# Substitutions at a nanobody interface with an archaeal DtxR-type protein

The nanobody covered a largely helical surface of its target, an archaeal HTH dtxR-type domain-containing protein, where leucine, valine and proline side chains lay among polar and charged ones. The target sequence may represent a single domain. All structures and outcomes were predicted by computation, and none was measured.

Target sequence: MRKAKDYLLTIYTLQRKYKVARVRDVANYLGLTKAAVTITVKGLVRRGLVKHERYSYIELTPQGESLAVPLYTSAQRLAAIFRELGMSSAIARSTAEYIVVSAPGNVLSQFLTALEAFKKGG

Starting nanobody (VHH): EVQLVESGGGLVQTGGSLRLSCTASGSISDFLFVGWYRQVPGTQYELVAGILGPDQIDYEDSVKGRFTISRDNAKNTLYLQMNSLKPEDTGMYYCAGADLDAVTGSWGQGTQVTVSS

Structure prediction before any mutation:
């Protein structure tokens, strides 16, 4: 389940940054081979979370987007908090993404709530 | 799979109000994230408002102060109160929910909102 969240978050992030997400770009972002990415993307296609024709862009379906958007917005919020706490932008981003795709949903929700409260005055 | 059905769309004049409802066929509280998206044909979907977990609410900047998202878990219903509507709010509005642990999502069929000038 973490693997699928990693991919959905990465695809959405690349689309936001570069307008498109290609297998090559996902592979580079995640530090994986194109073959490994292709296998996982096929699984996401079968689950109805993405569309991918060979040699074209990976596209989120509406169902895939409904998952990717909260992952992305949570990662952006966490990264912003981490930067305010003094982390470099690169470390803040990678740490936020790791937490968002790895944490159980209730833990992520509680973590965000606690950090926002602490930031505003503890 | 939880089915989501939107209602409450329609034609309204600038400055008017609409209340969208989204009823879930199962427990809406099973979604870690619920939200409203909108689309003008030929454009990408835009998150209008969402609730993460029990109380983390987020709004798109252009709707802040005008729209209010709320959820009634007992009725399995998500709401979007839309006030001070503008022509640029015109679009198809979709209710969506995500179970981030199961990595499953649900997306409604949409309800049309048209704001005349």

Numbering is sequential along each chain. Initially, the binder's CDR1 touched target Pro70 and Gly105, CDR2 reached Arg77 and Thr113, and CDR3 covered a patch including Lys5, Arg47, Leu67 and Leu71. Framework residues rested on target Pro62, Ser66 and Val69. A script chose the changes, and each variant was compared with its parent, the best design up to that point.

## 1. A98V and L100Y

In CDR3, binder Ala98 rested on target Leu67, while binder Leu100 touched target Leu67 and Leu71 and made a backbone hydrogen bond to Lys5. Together, A98V and L100Y strongly disfavored predicted binding, and the parent was retained. The variant could not be placed reliably on the target. Both side chains grew, so crowding near target Leu67 was a plausible cause.

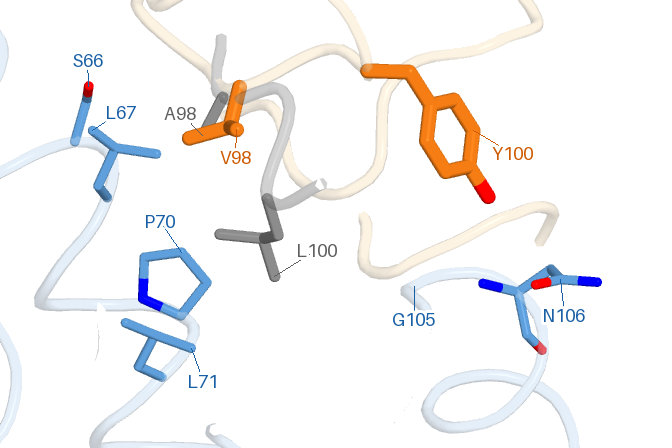
L100Y and A98V overlaid on the parent complex, with old side chains gray, new ones orange, and target residues including Leu67 and Leu71 blue. Each close-up shows one of several predicted models, with close polar atoms joined by dashes; the text follows the consensus of the predictions, so the two can differ.

## 2. Q56I and A102R

Binder Gln56 in CDR2 hydrogen-bonded to target Arg77 and Thr113, and binder Ala102 in CDR3 made a backbone hydrogen bond to target Arg47. Predicted binding increased with Q56I and A102R, and both were carried forward.

Ile56 lay against target Arg77 and Leu112, Arg102 kept the backbone bond, and binder Asp58 gained a salt bridge to Arg77. Isoleucine may have suited the nonpolar surface formed by leucine and the arginine's methylene groups, although neither change was tested alone.

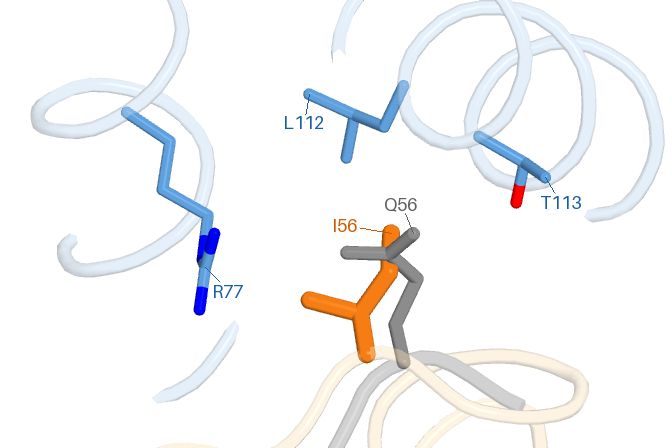
Q56I beside target Arg77, Leu112 and Thr113.

## 3. R102S and V103T

Binder Arg102 and Val103 both made backbone hydrogen bonds to target Arg47, and the valine also touched target Met1 and Lys5. The R102S/V103T variant had far lower predicted affinity than the parent and was discarded. No dependable complex emerged. Threonine resembles valine in shape but carries a hydroxyl, which may have been costly to bury; losing the arginine could also have contributed.

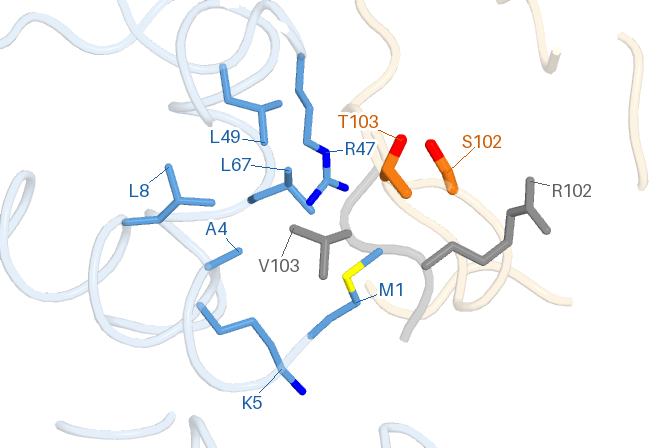
V103T and R102S overlaid on the parent complex near target Met1, Lys5 and Arg47.

## 4. I57L and L100E

Binder Ile57 in CDR2 made a backbone hydrogen bond to target Arg77, while binder Leu100 sat against target Leu67 and Leu71. In this binder, I57L with L100E sharply reduced predicted binding, so the parent stood. The binding geometry was uncertain. A carboxylate among leucines was a likely liability, but its effect could not be separated from that of I57L.

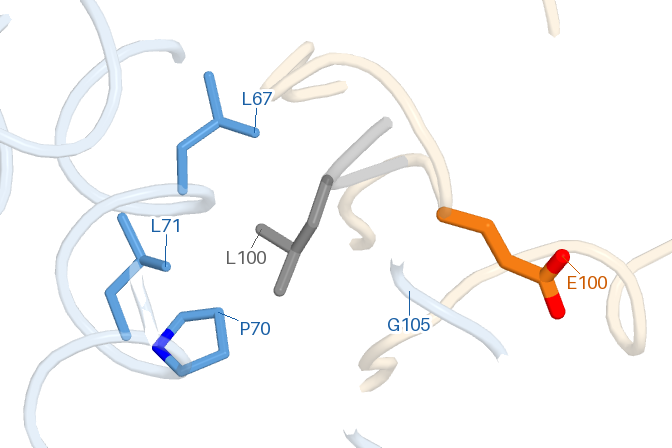
L100E overlaid on the parent complex near target Leu67, Pro70 and Leu71.

## 5. T104V

Binder Thr104 in CDR3 only grazed target Leu67. T104V strongly disfavored predicted binding and was dropped. The variant had no well-defined position on the target, and the faint original contact did not explain the loss. The threonine hydroxyl may have helped to shape the loop.

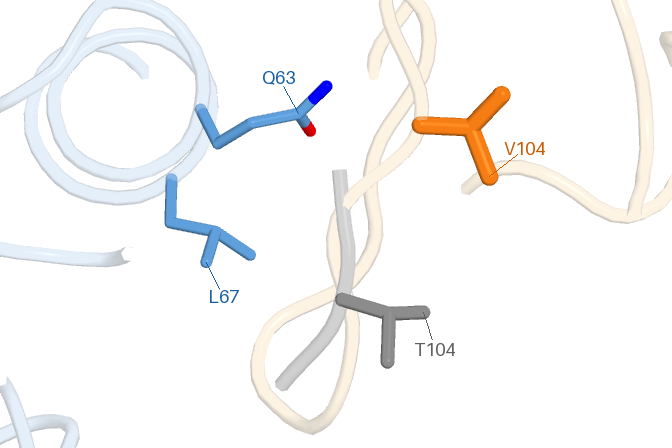
T104V overlaid on the parent complex near target Gln63 and Leu67.

## 6. F33I and I56V

Binder Phe33 in CDR1 lay on target Pro70, and binder Ile56 on target Arg77 and Leu112. F33I with I56V produced a large decrease in predicted binding, and neither was kept. Ile33 still met Pro70, whereas Val56 retained Arg77 but no longer reached Leu112. Losing a flat ring against the proline, shortening the CDR2 side chain, or both could have been responsible.

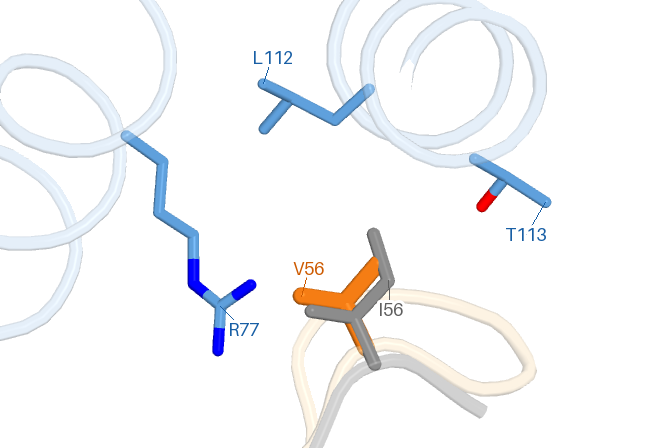
I56V with target Arg77, Leu112 and Thr113.

## 7. F33H

F33H replaced the binder phenyl ring that rested on target Pro70. The variant had higher predicted affinity and became the parent. His33 touched the same proline, so the contacts alone did not explain the gain. A smaller, more polar ring may have preserved the flat contact while better suiting its surroundings.

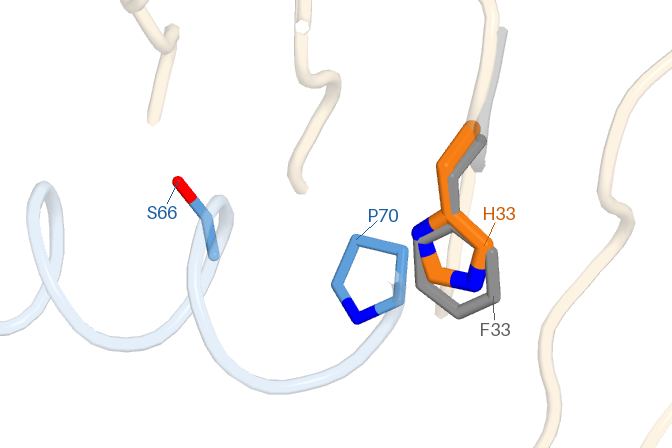
F33H beside target Ser66 and Pro70.

## 8. G105H

Binder Gly105 in CDR3 made only marginal contact with target Gln63 and Ser66. In this binder, G105H reduced predicted binding and was not retained. His105 settled against Gln63, but backbone hydrogen bonds from binder Leu100 to target Lys5 and from binder Val103 to target Arg47 were lost. The ring may have been accommodated by displacing CDR3.

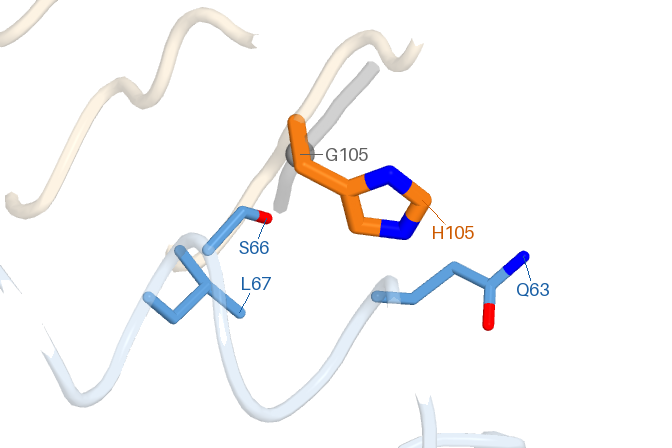
G105H in the binder, with target Gln63, Ser66 and Leu67.

## 9. H33F and L52A

Binder His33 rested on target Pro70, while binder Leu52 in CDR2 brushed target Pro70, Ser74 and Leu112. H33F and L52A together strongly disfavored predicted binding, leaving the parent in place. New contacts could not be assigned reliably. H33F undid an earlier gain, and trimming the leucine may have added a packing defect.

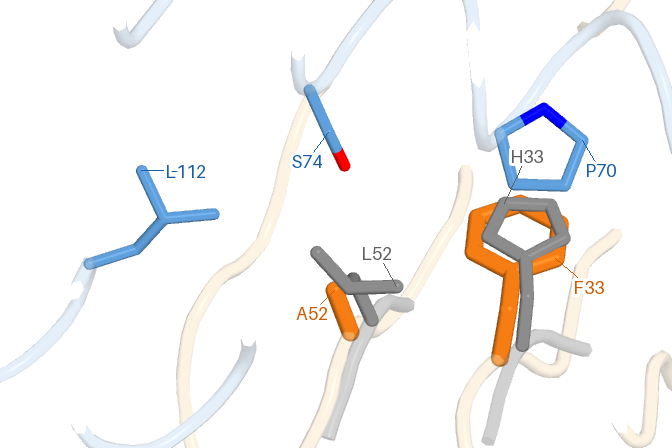
H33F and L52A with target Pro70, Ser74 and Leu112.

## 10. L100E and S106G

Binder Leu100 touched target Leu67 and Leu71 and made a backbone hydrogen bond to Lys5; binder Ser106, also in CDR3, skimmed target Gln63. Predicted binding decreased greatly with L100E and S106G, and both were discarded.

Glu100 formed a salt bridge with target Lys5 and a hydrogen bond to the backbone of target Gly105. Binder Gly106 grazed target Pro62, and binder Tyr37 gained contact with target Ser66. However, binder Asp58 lost its salt bridge and binder Val103 left Lys5. The new polar bonds probably did not repay the lost leucine packing, although S106G may have shared the cost.

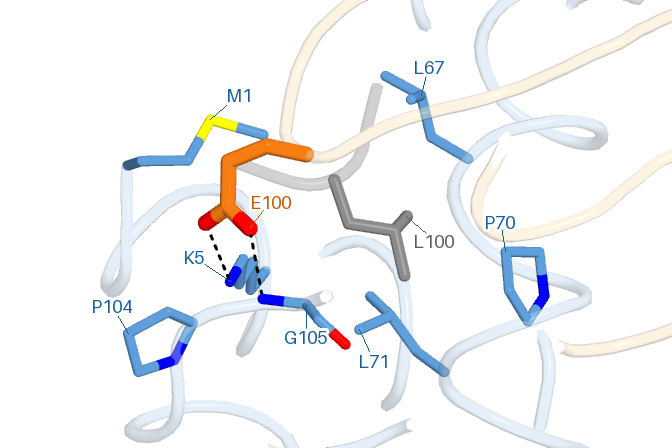
L100E among target Lys5, Leu67, Leu71 and Gly105.

## 11. A96K and R102E

In the parent's CDR3, Ala96 lightly touched target Ser66, and Arg102 now only grazed target Arg47. The A96K/R102E variant had much lower predicted affinity and was set aside. It yielded no trustworthy arrangement of the two chains. Lysine may have been too long for the base of the loop, or the charge reversal may have disturbed CDR3.

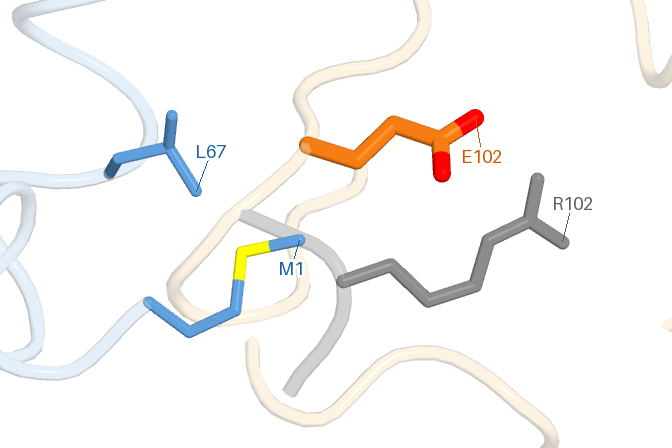
R102E overlaid on the parent complex near target Met1 and Leu67.

## 12. H33F and D58A

Binder His33 contacted target Pro70, and binder Asp58 in CDR2 formed the salt bridge with target Arg77. Here, H33F with D58A greatly reduced predicted binding, and the parent was kept. The complex was too uncertain to interpret. Alanine cannot form a salt bridge, which may have compounded the return to the less favored phenylalanine.

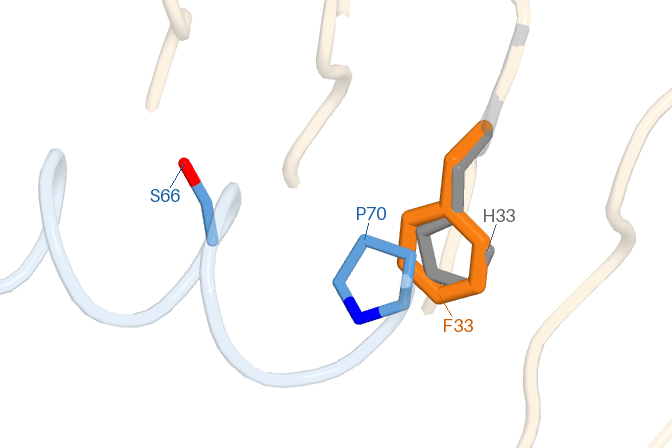
H33F near target Ser66 and Pro70.

## 13. L32F and D58H

Binder Leu32 in CDR1 lay against target Gly105, while binder Asp58 paired with target Arg77. L32F with D58H had a roughly neutral influence on predicted binding and was not adopted.

Phe32 spread across target Pro70, Gly105, Leu108 and Ser109, and binder Leu52 closed onto Pro70. His58 only brushed target Thr73 and Arg77, binder Ile57 lost its bond to Arg77, and binder Leu100 left target Leu67. Broader CDR1 packing may have offset the weakened polar contacts of CDR2.

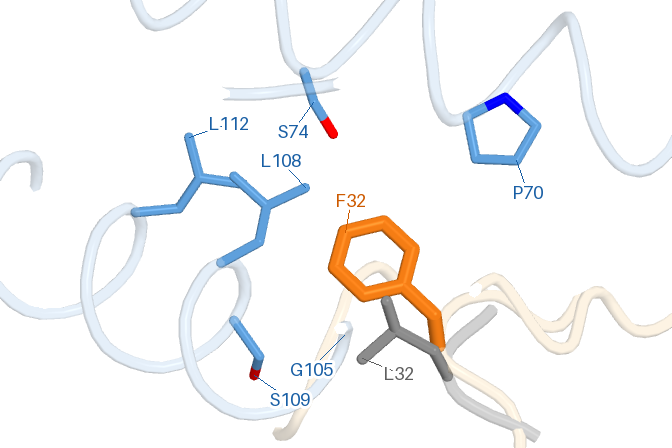
L32F with target Pro70, Gly105, Leu108 and Ser109.

## 14. L52A

Binder Leu52 made only glancing contacts with target Pro70, Ser74 and Leu112. L52A alone caused a large decrease in predicted binding and was rejected. Ala52 scarcely reached target Ser109, and the backbone hydrogen bond from binder Ile57 to target Arg77 disappeared. The leucine's bulk may have supported the shape of CDR2 despite its slight direct contact.

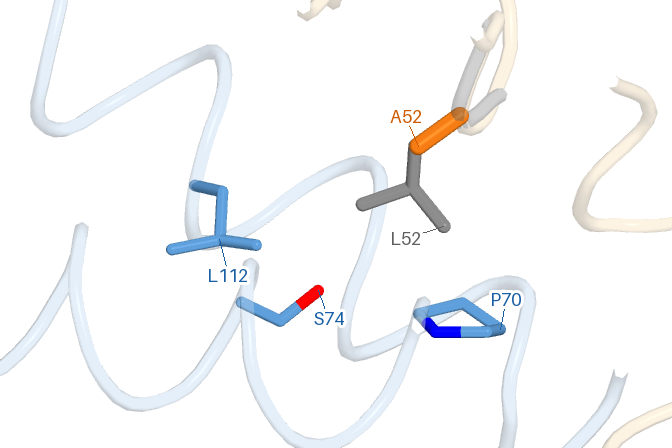
L52A near target Pro70, Ser74 and Leu112.

## 15. D55S and V103L

Binder Asp55 in CDR2 hydrogen-bonded to target Thr113; binder Val103 touched target Met1 and Lys5 and made a backbone hydrogen bond to Arg47. The D55S/V103L variant had predicted affinity similar to that of the parent, which was retained.

Ser55 only grazed Thr113. Leu103 lay against target Lys5, Arg47 and Leu67 without the backbone bond, and binder Leu100 lost its bond to Lys5. Added nonpolar contact may have balanced the missing hydrogen bonds.

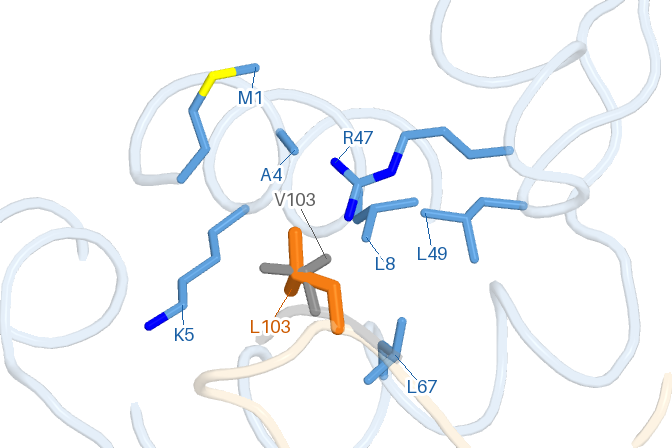
V103L among target Met1, Lys5, Arg47 and Leu67.

## 16. G105Y

Binder Gly105 lay just within reach of target Gln63 and Ser66. In this binder, G105Y reduced predicted binding and was dropped. Tyr105 contacted target Leu49 and Gln63, and binder Tyr37 met Ser66, but target Lys5 lost its bond to binder Leu100 and its packing with Val103. As with histidine, a large ring appeared to gain local contact at the expense of the loop's overall fit.

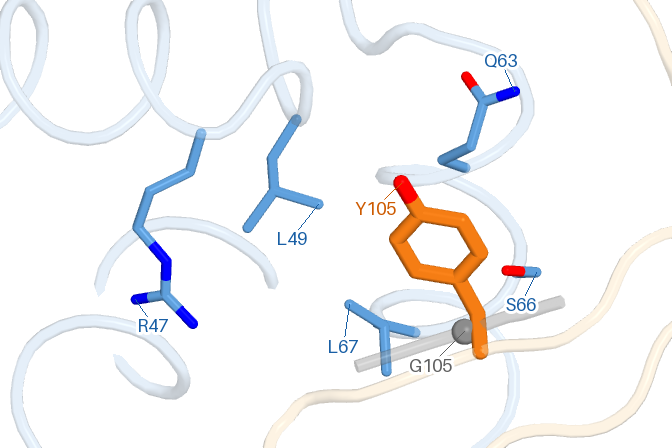
G105Y in the binder, with target Leu49, Gln63 and Ser66.

## 17. L32H and G105A

Binder Leu32 touched target Gly105, while the binder's own Gly105 skimmed target Gln63 and Ser66. L32H with G105A favored predicted binding, and this variant became the parent.

His32 kept the contact with target Gly105, and Ala105 fitted against target Gln63 and Leu67. Binder Tyr37 and Leu52 gained contacts with target Ser66 and Ser109, respectively, and binder Trp107 hydrogen-bonded to the backbone of target Pro62, although binder Leu100 left Leu67. A methyl group may have filled a space too small for a ring, but the gain could not be assigned to either change alone.

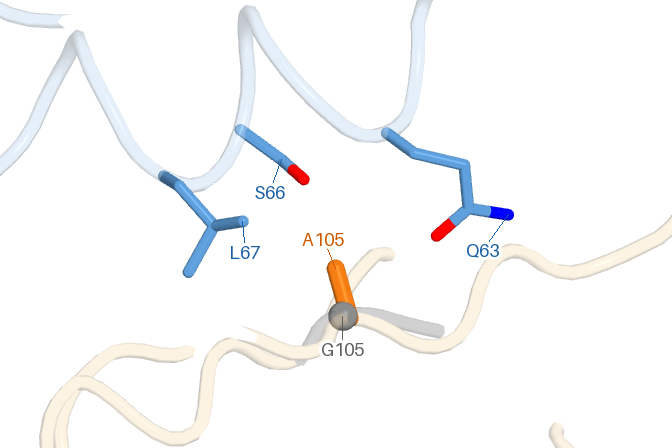
G105A in the binder, beside target Gln63, Ser66 and Leu67.

## 18. H33W

Binder His33 sat on target Pro70. Predicted binding decreased with H33W, so histidine was retained. Trp33 covered target Ser66, Val69 and Pro70, and binder Tyr37 reached target Glu65. The wider contact did not explain the decline; the bulky indole may have strained the fit against this helix.

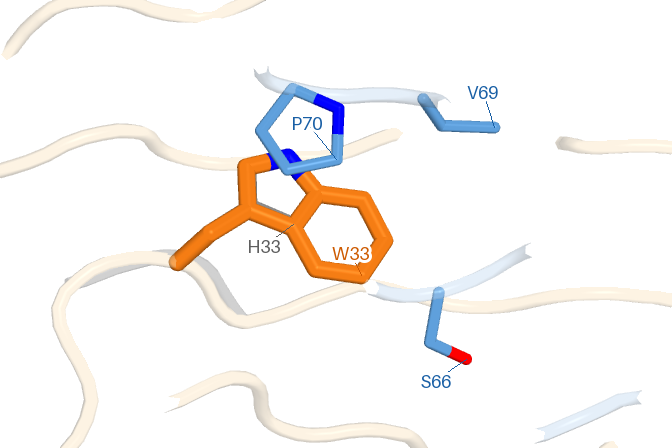
H33W with target Ser66, Val69 and Pro70.

## 19. I56D and S106Y

Binder Ile56 lay against target Arg77, Ser109 and Leu112, whereas binder Ser106 had no persistent target contact. The I56D/S106Y variant had lower predicted affinity than the parent and was not kept.

Asp56 formed a salt bridge with Arg77 but sat near the like charge of target Glu116, while Tyr106 found no stable partner. Binder Asp55 lost its bond to target Thr113, and binder Ile57 and Asp58 lost theirs to Arg77. The new carboxylate may have competed for an arginine already engaged, although an effect of S106Y was not excluded.

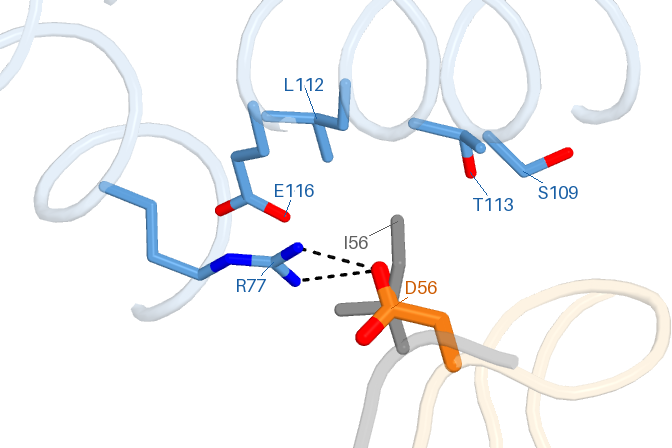
I56D among target Arg77, Ser109, Leu112 and Glu116.

## Final design and preferences of the target

The best design was variant 17, which carried L32H, F33H, Q56I, A102R and G105A. Its predicted binding was far better than that of the starting nanobody, and its interface was modelled with confidence.

Final sequence: EVQLVESGGGLVQTGGSLRLSCTASGSISDFHHVGWYRQVPGTQYELVAGILGPDIIDYEDSVKGRFTISRDNAKNTLYLQMNSLKPEDTGMYYCAGADLDRVTASWGQGTQVTVSS

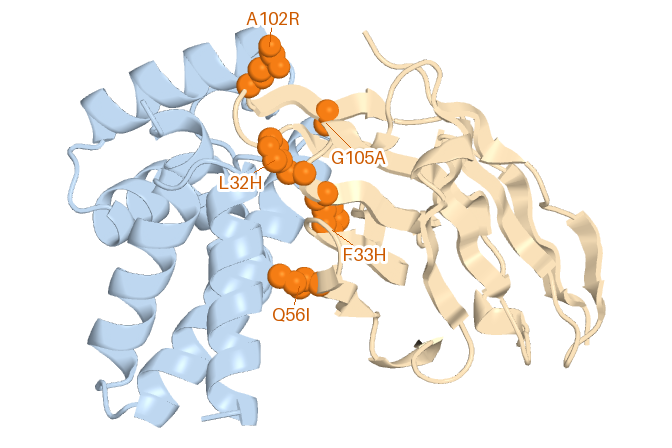
The whole final complex, with the target pale blue, the binder pale orange and side chains that differ from the start as orange spheres.

In CDR1, the predictions favored a compact ring at binder position 33 against target Pro70, with histidine preferred to phenylalanine or tryptophan. In CDR2, they favored the bulk of Leu52 and a nonpolar Ile56 against target Arg77 and Leu112, leaving that arginine free to bond with binder Ile57 and Asp58.

In CDR3, the favored designs kept aliphatic side chains at binder positions 98, 100 and 103 over target Lys5, Leu67 and Leu71, along with Thr104, a small residue at 105, and backbone hydrogen bonds to target Lys5 and Arg47. Framework Tyr37, Tyr45, Leu47 and Trp107 completed the interface along the target helix from Pro62 to Val69. Support for binder His32, Ile56, Arg102 and Ala105 came only from paired changes.

The predictions argued against rings at binder position 105, alanine at 52 and valine at 104, and, from paired changes only, against acidic residues at 56 or 100. Extra contacts, even salt bridges, tended to bring no predicted benefit when they displaced the interactions around them.